Engineer: How does a nanobody grip a mostly helical surface where hydrophobic side chains lie among acidic and basic ones? Covering the greasy patches also means taking water away from nearby charges. The target is a bacterial RsbT co-antagonist protein RsbRD N-terminal domain-containing protein.

The target sequence is: MRADTFAKLVTLETLVDAEIGHFLEQRAPGMDRFREGIVTRVSDLVDQIDALDAVAAARVYDAIVDFLAELPEDDAGIVEATLRFKRAVDRVVARGMEARDLAQASTWATVLDELLEELADEYHAAVRPGGEVRPREYLRAQFLLERAREAAERILWAADAGAEQEAELRDEMDRLLFAVRSRRLKPTEVDFLIRAPQRLARRWRPSTLSRIGGFVIGQLLRRRSAPRQEPRNP

The starting nanobody is: ELQLVESGGGLVQAGGSLTVSCAASGRTSSAAFMGWSRQAPGKERELVAVIDPFGRTAYADTVKGRFTISRDNAKNTLYLQMNSLKPEDTAMYYCAALTFFSSEFDYWGQGTQVTVSG

Analyst: Every structure and outcome here is predicted rather than measured. Numbering runs sequentially along each chain, without an antibody scheme.

Engineer: What does R27K do in the binder's CDR1?

Analyst: It is predicted to destabilize the complex greatly. Binder Arg27 forms a salt bridge with target Glu150, whereas the lysine design cannot be placed reliably. The charge is unchanged, so arginine's reach or hydrogen-bonding geometry may matter. The start remains the working design.

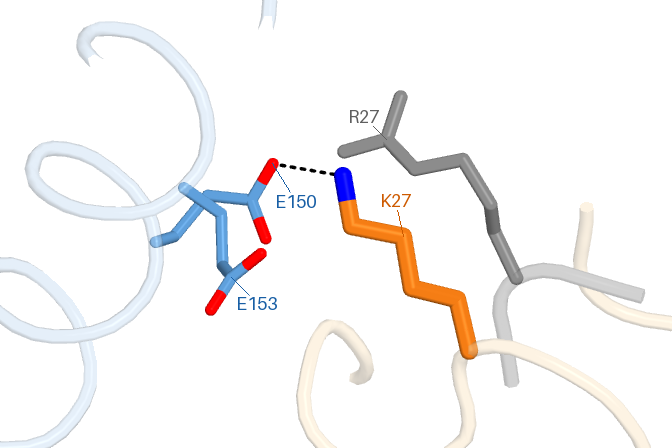
R27K beside target Glu150 and Glu153, with the old side chain gray, the new one orange and target residues blue. Throughout, dashed lines are the polar contacts of just the one model drawn; only those that persist from model to model count as bonds in the text.

Engineer: And S103Y, in CDR3?

Analyst: That design ranks far lower, so serine stays. Binder Ser103 lies against target Lys86 and Arg87 and hydrogen-bonds to Asp90. Tyrosine yields no dependable binding geometry, perhaps because its ring needs more room than this spot offers.

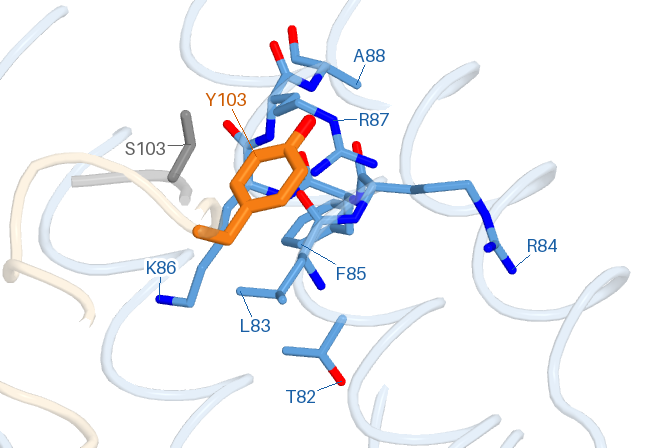
S103Y laid onto the earlier design's pose, with target residues including Leu83, Lys86 and Arg87.

Engineer: How does F33Y in CDR1 fare?

Analyst: It ranks higher and becomes the working design. Binder Phe33 rests against target Phe143, while Tyr33 meets target Asp17, a plausible partner for its hydroxyl. Binder Pro53 now contacts Phe143, and binder Phe54 reaches target Leu139, so the benefit may include better packing nearby.

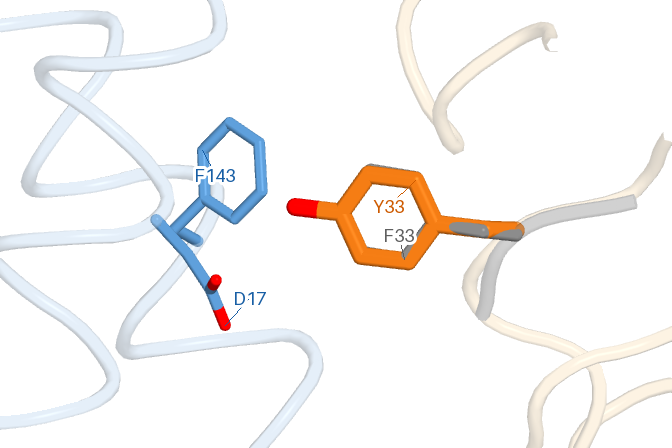
F33Y with target Asp17 and Phe143.

Engineer: What about F100I in CDR3?

Analyst: It is expected to reduce affinity sharply and is dropped. Binder Phe100 lies across target Glu146, Arg147 and Glu150; with isoleucine, the binder's placement is uncertain. A flat ring may cover those long side chains in a way that a branched aliphatic group cannot.

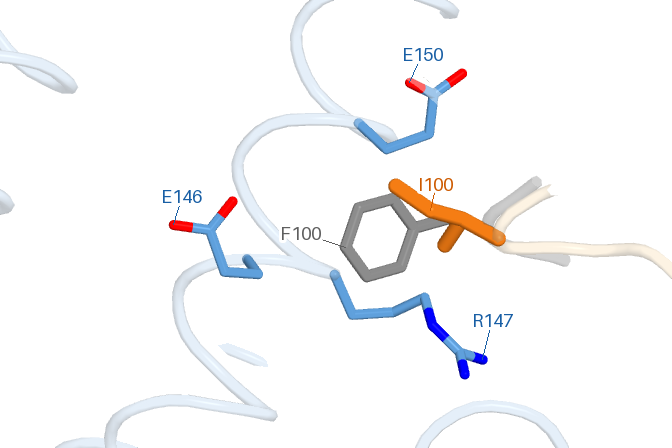
F100I with target Glu146, Arg147 and Glu150.

Engineer: V50L adds a carbon in CDR2. What follows?

Analyst: The mutation is predicted to be harmful, so valine stays. Binder Val50 only grazes target Val79. Leucine makes fuller contact, but binder Tyr33 loses target Asp17 and binder Pro53 loses target Phe143. The added bulk seems to gain local packing at its neighbours' expense.

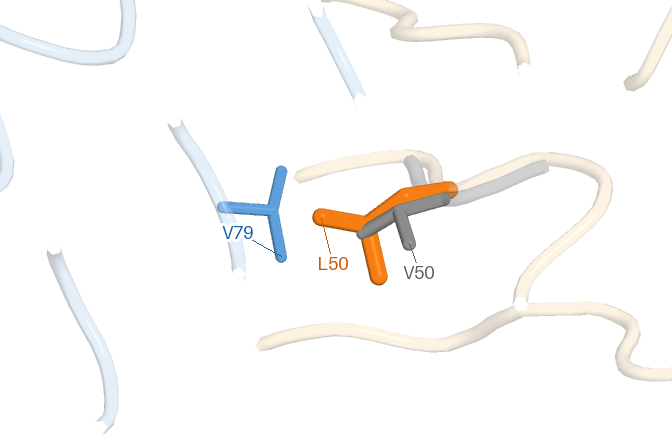
V50L with target Val79.

Engineer: And D52L, also in CDR2?

Analyst: It is predicted to stabilize the complex and joins F33Y in the working design. Binder Asp52 sits against target Phe143, whereas Leu52 settles against target Leu24. Burying a carboxylate beside hydrophobic groups is costly, so leucine probably suits these surroundings better.

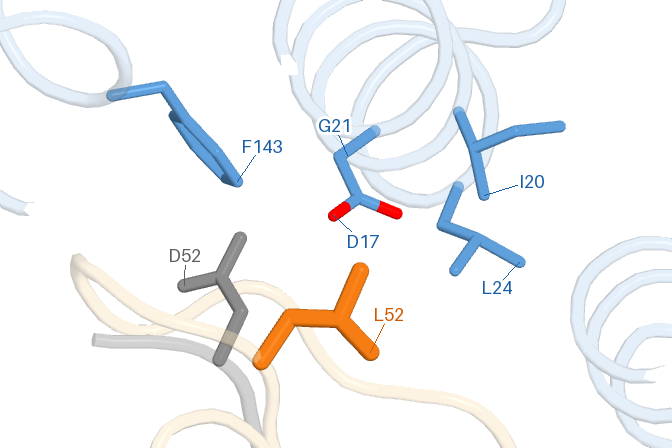
D52L with target Asp17, Ile20, Gly21, Leu24 and Phe143.

Engineer: Where does A31I, in CDR1, rank?

Analyst: Higher, and it is carried forward. Neither alanine nor isoleucine keeps a consistent contact with the target, so direct packing does not explain it. Elsewhere, binder Ser30 gains a hydrogen bond to target Glu150 and binder Pro53 gains contact with target Glu146, suggesting an effect on loop conformation.

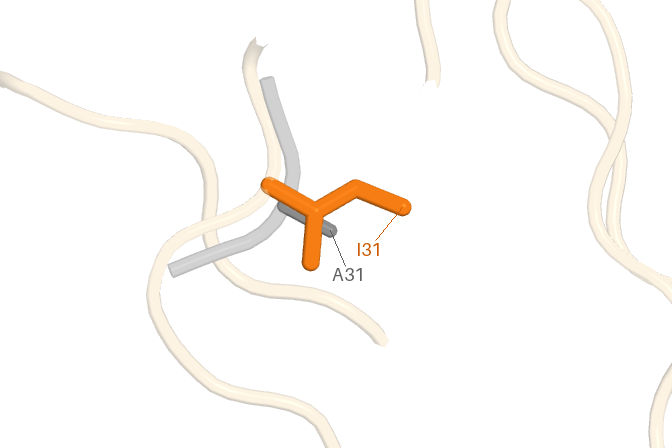
A31I, with no target residue close enough to be drawn.

Engineer: What happens with P53L in CDR2?

Analyst: It is predicted to be very harmful, and proline is kept. Both residues touch target Phe143 and Glu146. With leucine, the backbone of binder Ser103 gains a hydrogen bond to target Arg87, but binder Ser30, Tyr33 and Tyr59 lose their respective links to target Glu150, Asp17 and Asp75. Proline's compact, rigid ring may help seat the wider interface.

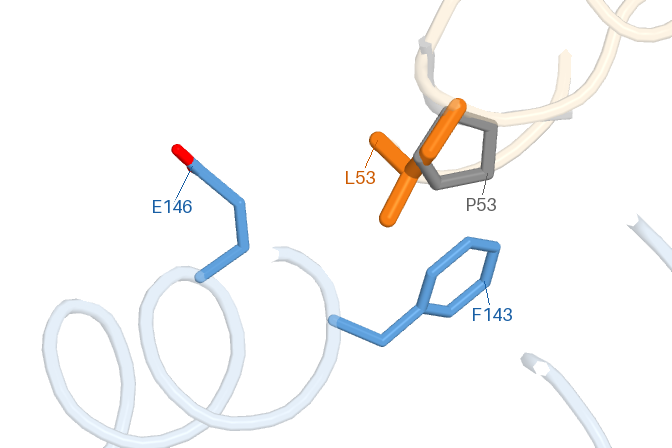
P53L with target Phe143 and Glu146.

Engineer: How about T57I in the same loop?

Analyst: It is predicted to be harmless, ranking about level, and the working design keeps threonine. Either side chain only brushes target Leu24 and Asp75, which may explain the tolerance. Binder Tyr33 picks up contacts with target Val79 and Leu83, to no evident advantage.

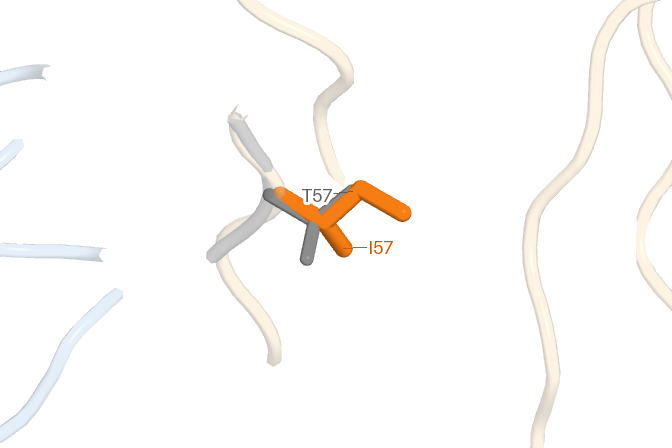
T57I, with no target residue near enough to be shown.

Engineer: What does Y33K do in CDR1?

Analyst: It is expected to reduce affinity greatly, so tyrosine remains. Binder Tyr33 touches and hydrogen-bonds to target Asp17. Lysine makes a salt bridge there, but also brings its charge close to target Lys86 and Arg147. Contacts rearrange elsewhere too: binder Leu47 gains target Glu80, for example, while binder Ala58 loses target Leu24. Repulsion and loss of the ring probably outweigh the new ion pair.

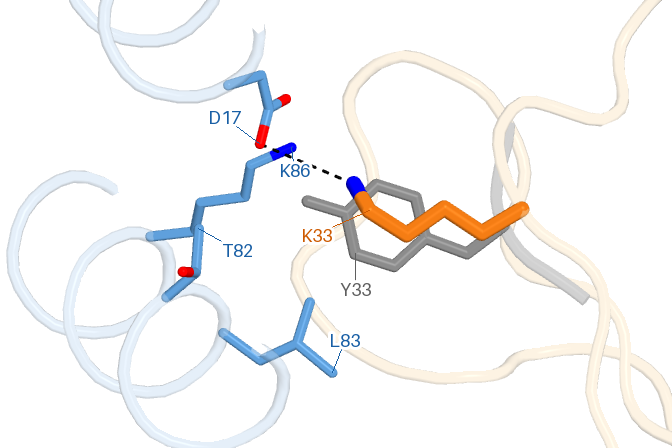
Y33K with target Asp17, Thr82, Leu83 and Lys86.

Engineer: And P53I in CDR2?

Analyst: This design ranks far lower and is set aside. Isoleucine retains proline's contacts with target Phe143 and Glu146, yet binder Ser30 loses its hydrogen bond to target Glu150 and binder Tyr33 its packing against target Asp17. Leucine brings those losses too, which supports a role for proline in shaping the loop.

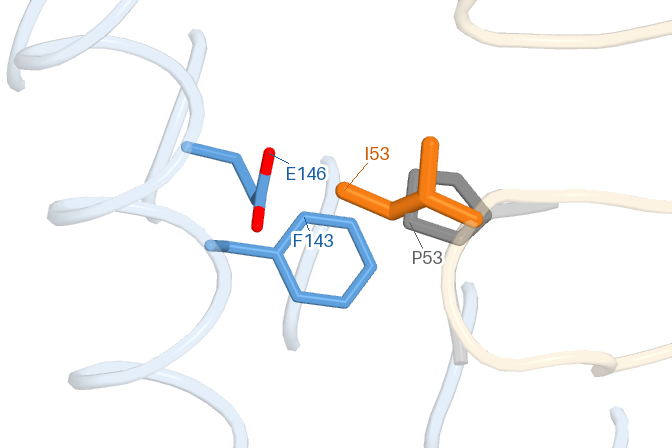
P53I with target Phe143 and Glu146.

Engineer: What is the outcome of S103K in CDR3?

Analyst: It is predicted to destabilize the complex strongly, and serine stays. Lysine lies against target Lys86, Arg87 and Asp90 but lacks serine's hydrogen bond to Asp90. Some packing appears elsewhere, while binder Tyr33, Pro53 and Tyr59 lose contacts. Taken with the tyrosine result, this suggests that a small polar residue fits best.

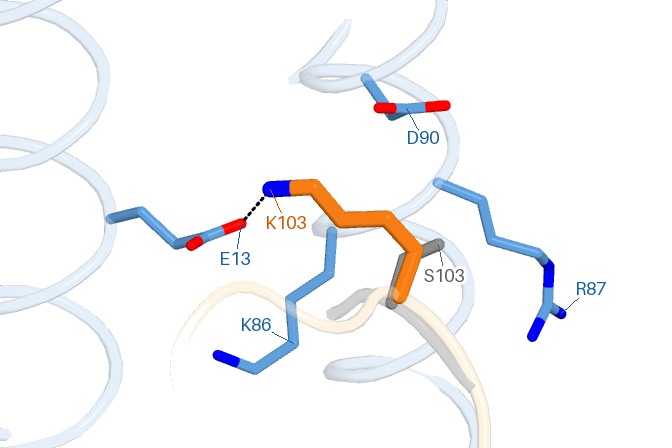
S103K with target Glu13, Lys86, Arg87 and Asp90.

Engineer: How does F100D in that loop compare?

Analyst: It ranks far lower and is not kept. Binder Phe100 covers target Glu146, Arg147 and Glu150, and its backbone hydrogen-bonds to Arg154. Aspartate trades these for a salt bridge with Arg154, and the binder shifts. Binder Leu98 gains packing, but the hydrogen bonds from binder Ser30 and Tyr59 disappear. The ion pair apparently cannot replace the ring's broad contact.

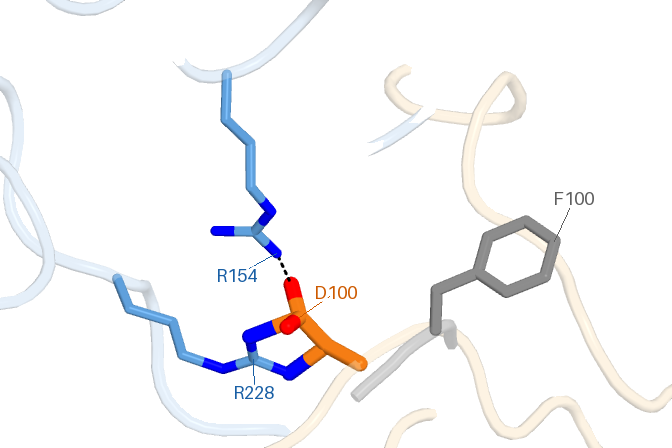
F100D with target Arg154 and Arg228, the old binder laid onto the new pose.

Engineer: And F100H?

Analyst: It is expected to leave affinity about the same, so the working design keeps phenylalanine. Histidine preserves the packing and the backbone hydrogen bond, and adds a hydrogen bond to target Arg147, while binder Ser30 loses its bond to target Glu150. Set against isoleucine and aspartate, this points to a flat aromatic ring as the useful feature.

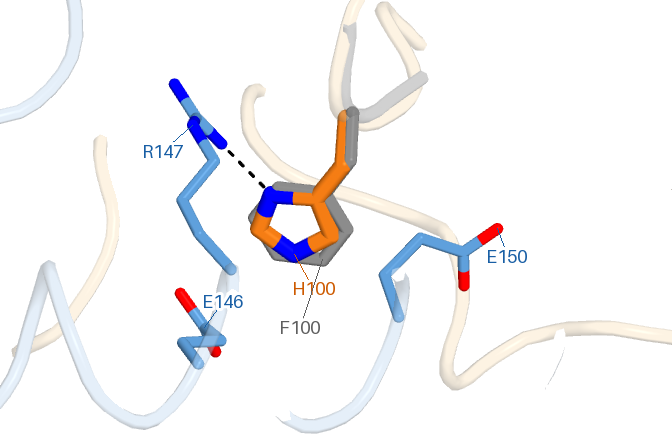
F100H with target Glu146, Arg147 and Glu150.

Engineer: Which design is best overall?

Analyst: The one carrying F33Y, D52L and A31I. It ranks far higher than the start, and its interface is predicted with confidence.

Its sequence is: ELQLVESGGGLVQAGGSLTVSCAASGRTSSIAYMGWSRQAPGKERELVAVILPFGRTAYADTVKGRFTISRDNAKNTLYLQMNSLKPEDTAMYYCAALTFFSSEFDYWGQGTQVTVSG

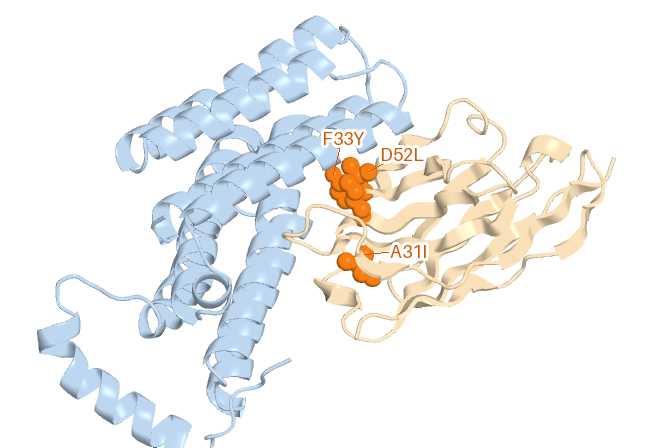
The whole final complex, with the target pale blue, the binder pale orange and the side chains changed by A31I, F33Y and D52L as orange spheres.

Engineer: So what does this target want from a binder?

Analyst: The predictions favor tyrosine at binder position 33 to hydrogen-bond with target Asp17, leucine at 52 against target Leu24, and an aromatic ring at 100 across target Glu146, Arg147 and Glu150. They also favor a small polar serine at 103 beside target Asp90, along with proline at 53 and isoleucine at 31, both possibly for loop shape.

Other modelled contacts are untested by mutation. Binder Phe54 covers target Leu139 and Phe143, binder Phe101 reaches target Val10 and Trp108, and binder Leu47 and Phe105 meet target Val79 and Leu83, respectively. Binder Arg56 and Lys64 form salt bridges with target Glu25 and Asp75.

On the binder, the predictions disfavor lysine at 27 or 33, extra bulk at 50 or 103, branched replacements for Pro53, and loss of the ring at 100. They give no reason to pursue a new salt bridge or closer local packing when it costs the surrounding contacts.